Substitutions in an antibody Fv modelled against a thioredoxin-like domain

The binder, an antibody Fv, covers a surface made of a helix, a strand and neighbouring loops on a thioredoxin-like fold domain-containing protein from Chloroflexota. All structures and binding effects come from computer models of the interface, and none is measured.

Target sequence: MNSETTAATEAAAGVAAGDTPPPPITLDIFITQHCGNCAYAHEVAADIRQRYPQIRVRLIDLQCTTEPIPEAVFATPTYLLNGRVWSLGNPSPTQIQETLATLCLH

Starting design: VH: EVKLEESGGGLVQPGGSLKLSCAASGFTFSKYFMSWVRQTPDKRLELVAATDGGGSVAYYPDSVKGRFTISRDRAKNTLYLQMSSLKSEDTAMYYCTRGLPGSDYVFDYWGQGTLVTVSA VL: DIVMTQSQKFMSTSVGDRVTVTCKASQNIYNALAWYQQKPGQSPKGLIYSATNRLSGVPDRFIGSGSGTDFTLTISNVQSGDLAEYFCQQYVQQPITFGAGTKLELK

Predicted structure:
Amino acid sequence: MNSETTAATEAAAGVAAGDTPPPPITLDIFITQHCGNCAYAHEVAADIRQRYPQIRVRLIDLQCTTEPIPEAVFATPTYLLNGRVWSLGNPSPTQIQETLATLCLH
Amino acid sequence: EVKLEESGGGLVQPGGSLKLSCAASGFTFSKYFMSWVRQTPDKRLELVAATDGGGSVAYYPDSVKGRFTISRDRAKNTLYLQMSSLKSEDTAMYYCTRGLPGSDYVFDYWGQGTLVTVSA
Amino acid sequence: DIVMTQSQKFMSTSVGDRVTVTCKASQNIYNALAWYQQKPGQSPKGLIYSATNRLSGVPDRFIGSGSGTDFTLTISNVQSGDLAEYFCQQYVQQPITFGAGTKLELK
Repeated sequence: MNSETTAATEAAAGVAAGDTPPPPITLDIFITQHCGNCAYAHEVAADIRQRYPQIRVRLIDLQCTTEPIPEAVFATPTYLLNGRVWSLGNPSPTQIQETLATLCLH
Repeated sequence: EVKLEESGGGLVQPGGSLKLSCAASGFTFSKYFMSWVRQTPDKRLELVAATDGGGSVAYYPDSVKGRFTISRDRAKNTLYLQMSSLKSEDTAMYYCTRGLPGSDYVFDYWGQGTLVTVSA
Repeated sequence: DIVMTQSQKFMSTSVGDRVTVTCKASQNIYNALAWYQQKPGQSPKGLIYSATNRLSGVPDRFIGSGSGTDFTLTISNVQSGDLAEYFCQQYVQQPITFGAGTKLELK
């Protein structure tokens, strides 16, 4: 049932039926427009997308989202790596490298 | 009126343990990001622990990670800092702080502080 | 770690004057900067967040400005009660860090 034909996004159509890719590593970054340190979160997202293209990075604006907000998201920015809180506030460059370089070696 | 009252400080030997308490009143405790900030004798300020309103997530800098544990009792409106493996460089005034809504690492209210002295 | 530098440890001024306390970040912190006031024998008190926004109860004579790496706290019409130490703080990324403080003294 990959033919969700609303729209022109053919993301599911690009994957052959007999080739199941491993689950993506996901990084959800929860922000608001009133959050004083959320501007930098956009730059963190861009950097991670470039350096770790296997990670699906989403910036989720709590004021605009229709998705259920995970209970663990209480403050912004909050970073959830594979659904678990990874950083409360923006991570340091060292934390990014230590965690994501290790995770992406496998 | 927002009030934060710390207690539990004292003199302790290196390697010892101490538990600080912070009684909170005048606001809905469970809705606020809460932190411990210390001020060393040279007046330098350092965040040493922070937790969300539910107490489910915590942050610690590397200087105290593995040695300090922040917790909260939402029924008693009390924030705690359990300190272990204390070192002389942990000597400081320890402040309980409340996070500003929308900018949780901006500390809008501070308690009076409780002094911790780590000395042989 | 982001280093917050307050290059002047002490500043002298007179009642009614205008004084400017500076704070420099070692890298871009956007507007994620707060200022705190600590009067002698007291705990710190929040003054400014987001570089320019006064916290509740802070008089209009406290004016924050700057973005990026260079920030100032200006106190216009200095009062005798403004004798205090002033600290800047970045909160753009972990670990959050504070400047070493600037002590304001009245002449």

Numbering is sequential along each chain shown and follows no standard antibody scheme. HC and LC mark the binder's heavy and light chains, and residues without either label belong to the target. Each candidate is made from, and compared with, the best design so far, called the baseline.

In the starting design, the LC lies against the helix at Gly36, Asn37, Ala39, Tyr40 and Glu43, and its CDR-L3 also hydrogen bonds to Leu88 and Asn90. The HC covers hydrophobic ground formed by Phe74 in a loop and by Val85 and Leu88 on the strand.

The first candidate, HC V57L, loses to the baseline on predicted affinity. HC Val57, in CDR-H2, rests against Val85 and Leu88, whereas the leucine variant cannot be placed reliably on the target. Both side chains are hydrophobic, so the difficulty is probably one of shape: leucine reaches farther and branches at a different carbon. Valine is retained.

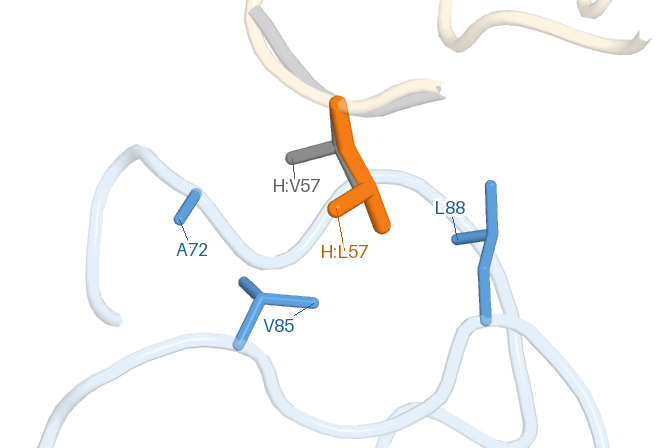
HC V57L, laid onto the earlier design's pose near Ala72, Val85 and Leu88, with the old side chain gray, the new one orange and the target's residues blue. Here and below, any dashes link polar atoms that lie close in one sampled model; only those that persist from model to model count as bonds in the text.

As long as HC G53K is included, the binder is expected to underperform the baseline. HC Gly53, also in CDR-H2, only grazes Phe74, and with lysine there the model finds no dependable binding arrangement. A long, charged side chain may be hard to accommodate here, or the loop may rely on the backbone freedom of glycine.

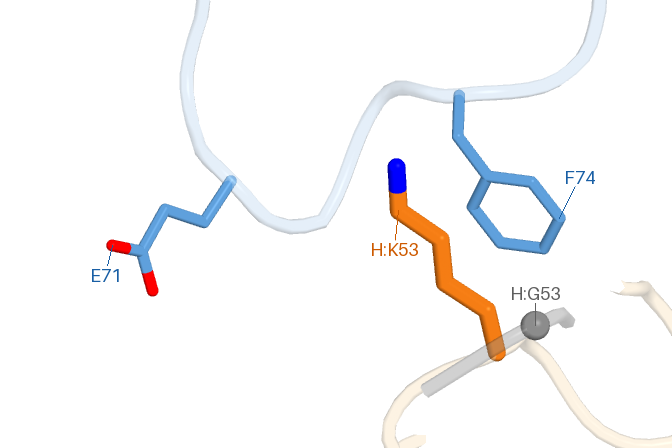
HC G53K is shown with Glu71 and Phe74.

For this binder, HC Y32F is predicted to be roughly binding-neutral. This CDR-H1 residue makes only marginal contact with Phe74, whether it is tyrosine or phenylalanine. The hydroxyl that distinguishes the two therefore seems to contribute little, and the baseline keeps its tyrosine.

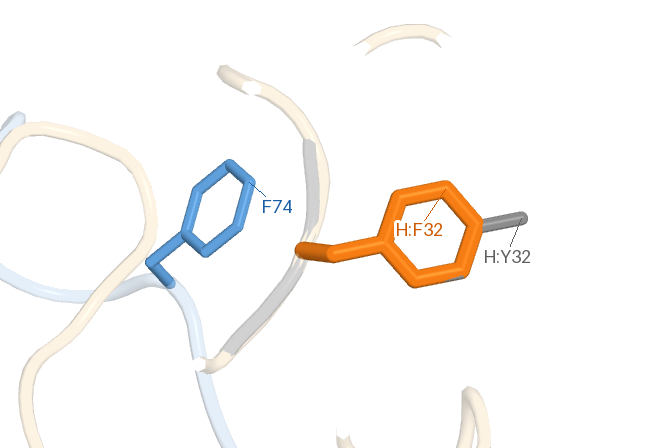
HC Y32F is shown beside Phe74, with the old binder laid onto the new pose.

With LC Y30R, predicted binding goes down. LC Tyr30, in CDR-L1, lies across Ala39, Tyr40 and Glu43 on the helix and hydrogen bonds to Glu43. Arginine could in principle form a salt bridge with that glutamate, but the variant has no well-defined position on the target. A favorable charge apparently cannot replace a rigid ring that covers the helix and presents a hydroxyl to Glu43.

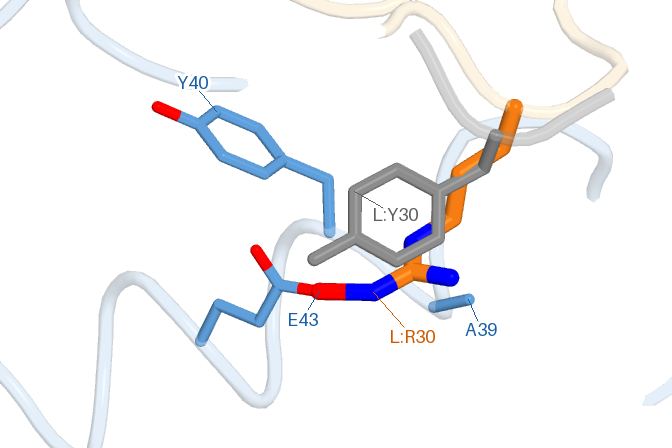
LC Y30R is shown with Ala39, Tyr40 and Glu43.

For HC G53S, the computed call is worse binding. The light touch of glycine on Phe74 again gives way to an uncertain complex. Serine is small and uncharged, so the length and charge of lysine are unlikely to be the whole explanation at this position. Even a short side chain may crowd the site or disturb the turn of CDR-H2.

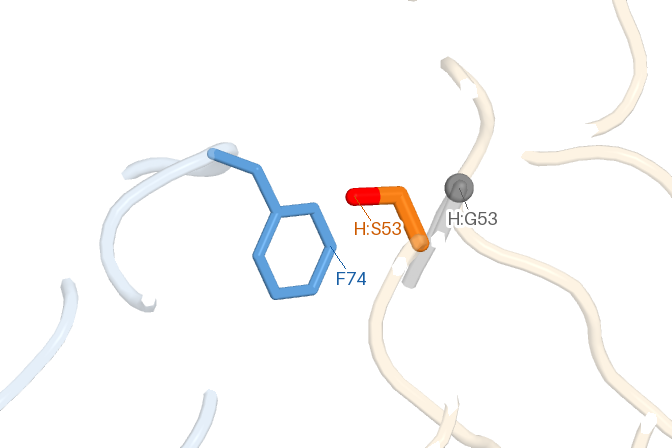
HC G53S is shown beside Phe74.

Against the baseline, the HC G53Y variant loses on modelled affinity. An aromatic ring might stack on Phe74, which glycine scarcely reaches, yet no credible binding geometry emerges. With charged, small polar and aromatic replacements all faring poorly, the simplest inference is that the position needs glycine itself, and it stays.

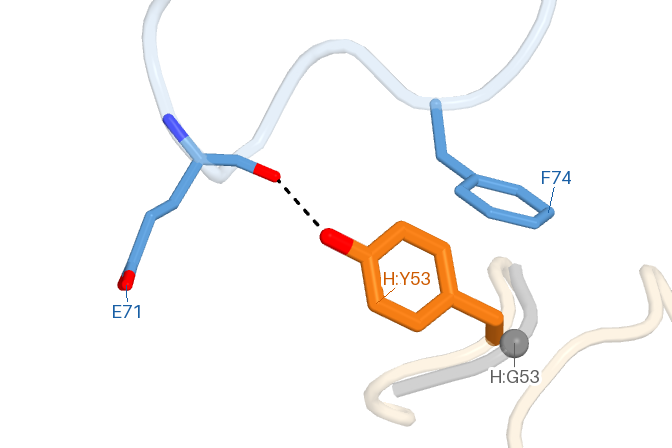
HC G53Y is shown with Glu71 and Phe74.

With LC L33V included, the binder is predicted to track the baseline closely. Neither leucine nor valine at this CDR-L1 position touches the target consistently. Elsewhere in the variant, HC Asp104 settles against Ala75 and HC Tyr105 against Leu88, but these contacts bring no clear advantage. The substitution is not carried forward.

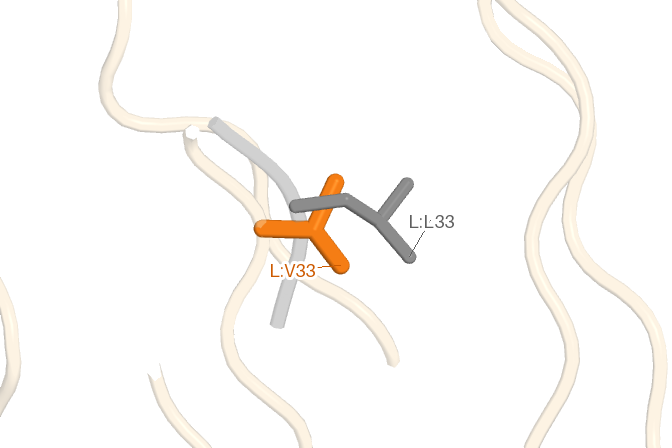
LC L33V is shown with no target residue close enough to be drawn.

For this binder, LC Y30F hinders binding in the model. Phenylalanine keeps the ring that covers Ala39, Tyr40 and Glu43 but lacks the hydroxyl, and the complex is no longer predicted with confidence. This points to the hydrogen bond with Glu43 as an important part of what LC Tyr30 supplies. Taken with the arginine result, it suggests that the site needs both the ring and its polar tip.

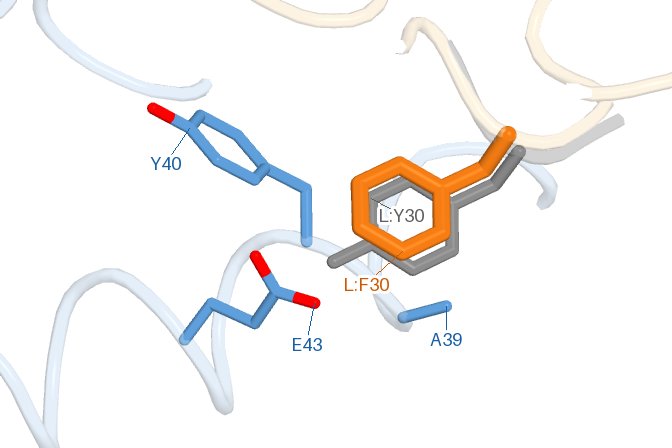
LC Y30F is shown with Ala39, Tyr40 and Glu43.

When HC Y32P, HC Y105Q and LC A32V are made together, predicted binding falls. In the baseline, HC Tyr32 brushes Phe74, HC Tyr105 in CDR-H3 hydrogen bonds to the backbone of Leu88, and LC Ala32 in CDR-L1 sits against Asn37. The variant yields no trustworthy structure of the complex. Proline could distort CDR-H1, glutamine may not reach the Leu88 backbone, and valine could crowd Asn37, but the candidate does not separate these possibilities.

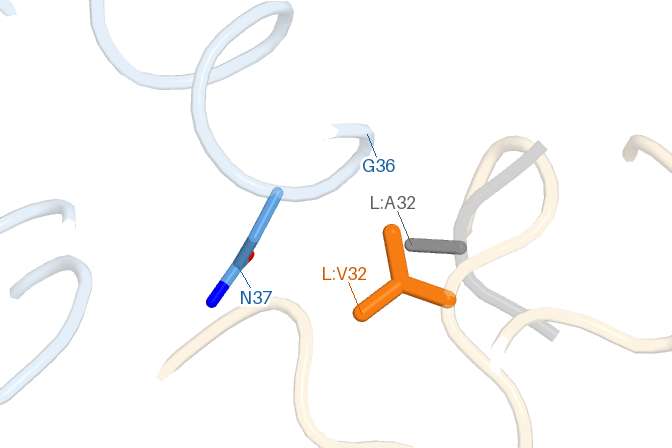
LC A32V is shown with Gly36 and Asn37.

For the combination of HC F33M, LC Y30I and LC N31T, the predicted call is weaker binding. HC Phe33 in CDR-H1 originally leans on Leu88, LC Tyr30 holds the helix, and LC Asn31 just reaches Gly36. After the substitutions, the placement of the binder is unresolved. Losing LC Tyr30 is a plausible cause, given the single substitutions there, although the share of each change is unknown.

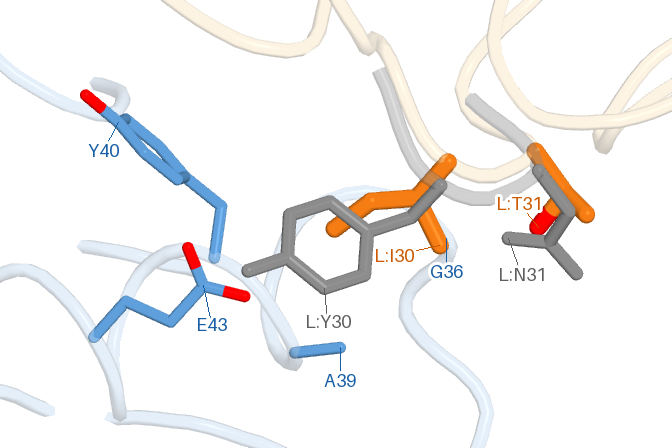
LC Y30I and LC N31T are shown with Gly36, Ala39, Tyr40 and Glu43.

Against the baseline, the LC Q93W variant loses on computed affinity. LC Gln93, in CDR-L3, lies against Tyr40 and Asn90 and hydrogen bonds to Tyr40. With tryptophan the model does not settle on a binding mode. The fused indole rings may be too bulky for the space between the helix and the Asn90 loop.

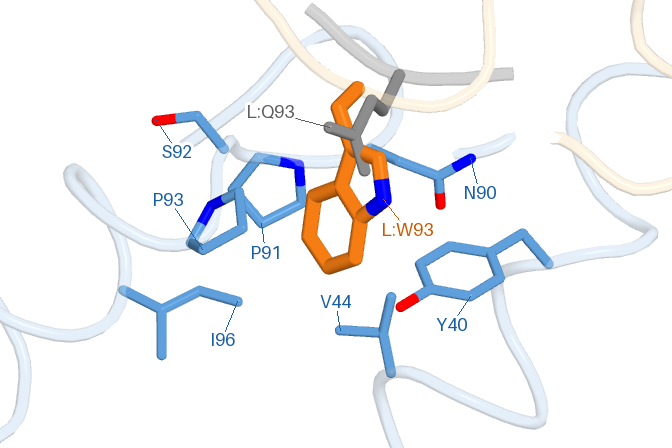
LC Q93W is shown with Tyr40, Val44, Asn90, Pro91, Ser92, Pro93 and Ile96.

Carrying HC Y32N, HC S103D and LC Y30E together, the binder is expected to underperform the baseline. HC Tyr32 and the CDR-H3 residue HC Ser103 start with only glancing contacts, to Phe74 and Gly36 respectively, while LC Tyr30 is closely engaged with the helix. The variant has no reliable modelled interface. Glutamate at LC position 30 removes the ring and would put a negative charge near Glu43, a likely liability, but the HC substitutions may also contribute. The starting design remains the baseline.

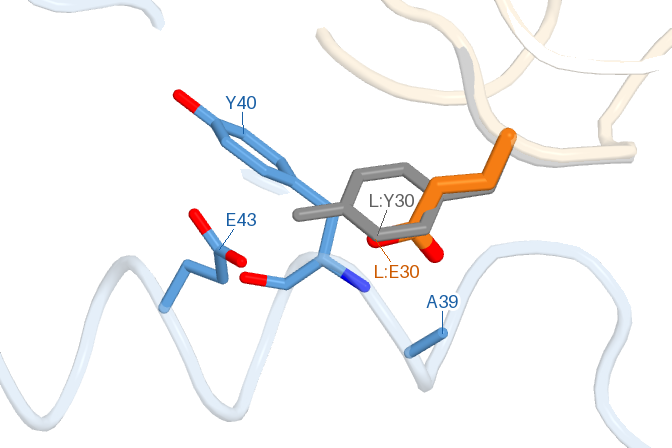
LC Y30E is laid onto the earlier design's pose near Ala39, Tyr40 and Glu43.

For this binder, LC Q93H is predicted to help binding. Histidine gives up the hydrogen bond that glutamine makes to Tyr40, but it stays against Tyr40 and Asn90 and extends the contact to Ser92 and Pro93. A compact, polar ring appears to fill this space where the larger tryptophan does not fit. This candidate becomes the baseline.

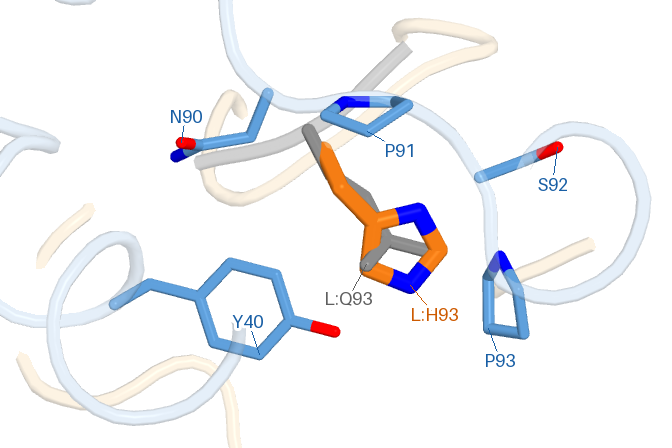
LC Q93H is shown with Tyr40, Asn90, Pro91, Ser92 and Pro93.

With HC D104H, predicted binding goes up by a large margin. HC Asp104, in CDR-H3, hardly engages Ala75 and Thr76. Histidine nestles against Ala75, Leu88 and Gly89 and hydrogen bonds to Thr78 and to the backbone of Pro77. Nearby, HC Gly102 forms a backbone-to-backbone hydrogen bond with Thr76, and HC Asp52 gains contact with Leu88.

The imidazole probably suits this site because it offers a flat face to nonpolar groups and ring nitrogens to polar ones, without the cost of burying a carboxylate. The gain comes even though LC Tyr91 loses contact with Gly36, and LC His93 with Ser92 and Pro93. HC D104H joins LC Q93H in the baseline.

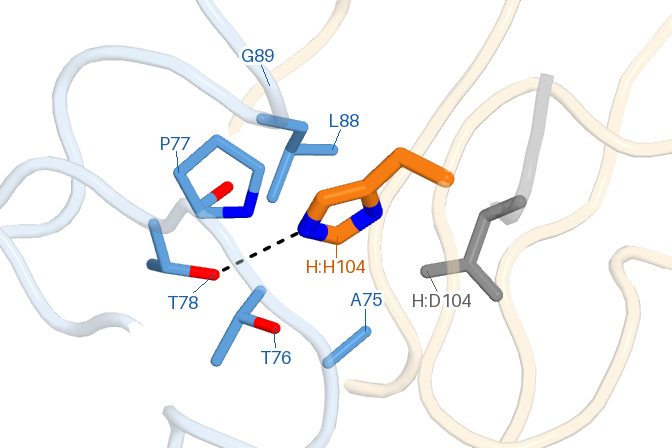
HC D104H is shown with Ala75, Thr76, Pro77, Thr78, Leu88 and Gly89.

For HC F33M alone, the computed call is no clear difference in binding. Flexible methionine keeps the contact that phenylalanine makes with Leu88 and also reaches Phe74, while HC His104 picks up Phe74 and Thr76. The added contacts do not translate into an advantage, perhaps because they only make up for the lost ring. The baseline is unchanged.

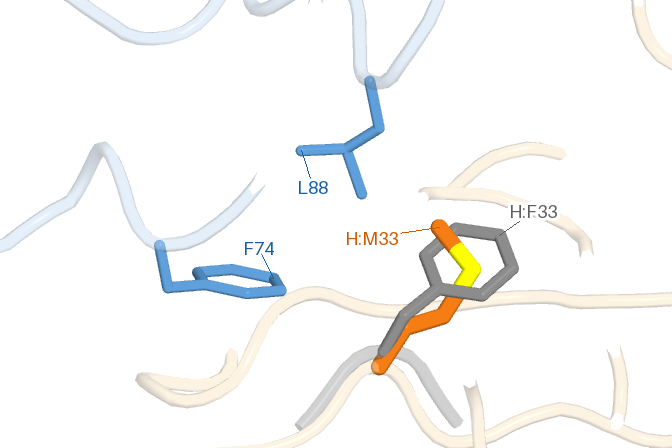
HC F33M is shown with Phe74 and Leu88.

Against the baseline, the variant combining HC F33M, HC S56R and HC S103F wins on predicted affinity. HC Met33 again spans Phe74 and Leu88. In CDR-H2, HC Ser56 only skims Val85, whereas the longer arginine lies against Ala72. HC Ser103 is at the fringe of Ala75 and Thr76, and its phenylalanine replacement makes only faint contact with Ala75. In addition, HC His104 meets Phe74 and LC Gln94 gains a hydrogen bond to Ser87.

Since HC F33M alone is about neutral, the improvement probably involves one or both of the other substitutions, possibly in concert with methionine. Neither is tested separately, and all three are carried forward.

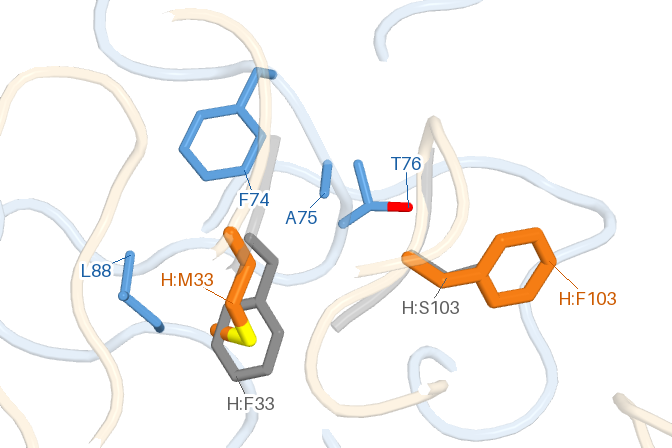
HC F33M and HC S103F are shown with Phe74, Ala75, Thr76 and Leu88.

This last candidate is the best design overall. It carries HC F33M, S56R, S103F and D104H together with LC Q93H. Its interface is modelled with confidence, and its predicted binding is far better than that of the starting design.

Final design: VH: EVKLEESGGGLVQPGGSLKLSCAASGFTFSKYMMSWVRQTPDKRLELVAATDGGGRVAYYPDSVKGRFTISRDRAKNTLYLQMSSLKSEDTAMYYCTRGLPGFHYVFDYWGQGTLVTVSA VL: DIVMTQSQKFMSTSVGDRVTVTCKASQNIYNALAWYQQKPGQSPKGLIYSATNRLSGVPDRFIGSGSGTDFTLTISNVQSGDLAEYFCQQYVHQPITFGAGTKLELK

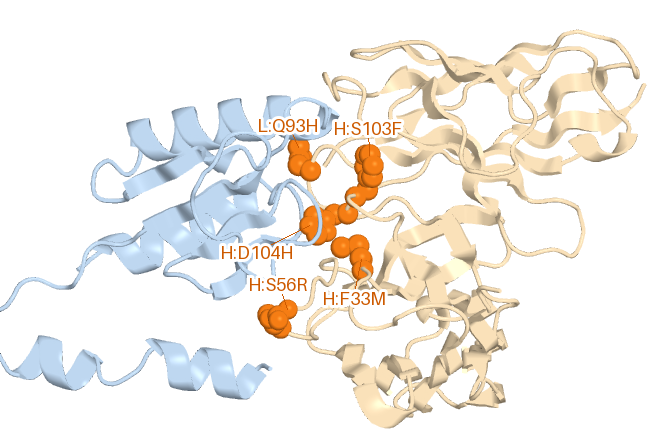
The whole final complex is shown with the target pale blue, the binder pale orange and the side chains that differ from the start as orange spheres.

On this target, the predictions favor a binder that holds the helix and the region around Leu88 at once. On the helix, they favor tyrosine at LC 30, with its ring on Ala39 and Tyr40 and its hydroxyl toward Glu43, and a compact histidine at LC 93 between Tyr40 and Asn90. Between Ala75 and Leu88, they strongly favor histidine over aspartate at HC 104, where it combines packing with hydrogen bonds to Thr78 and the Pro77 backbone. Leu88 is also covered by valine at HC 57 and by either phenylalanine or methionine at HC 33. HC Tyr105, LC Tyr91, LC Val92 and LC Gln94 keep hydrogen bonds to Asn37, Leu88 and Asn90 from start to finish, although none is varied alone. Arginine at HC 56 and phenylalanine at HC 103 are supported only in combination. The predictions argue against replacing HC Gly53 or LC Tyr30, lengthening HC Val57 to leucine, or putting a side chain as large as tryptophan at LC 93.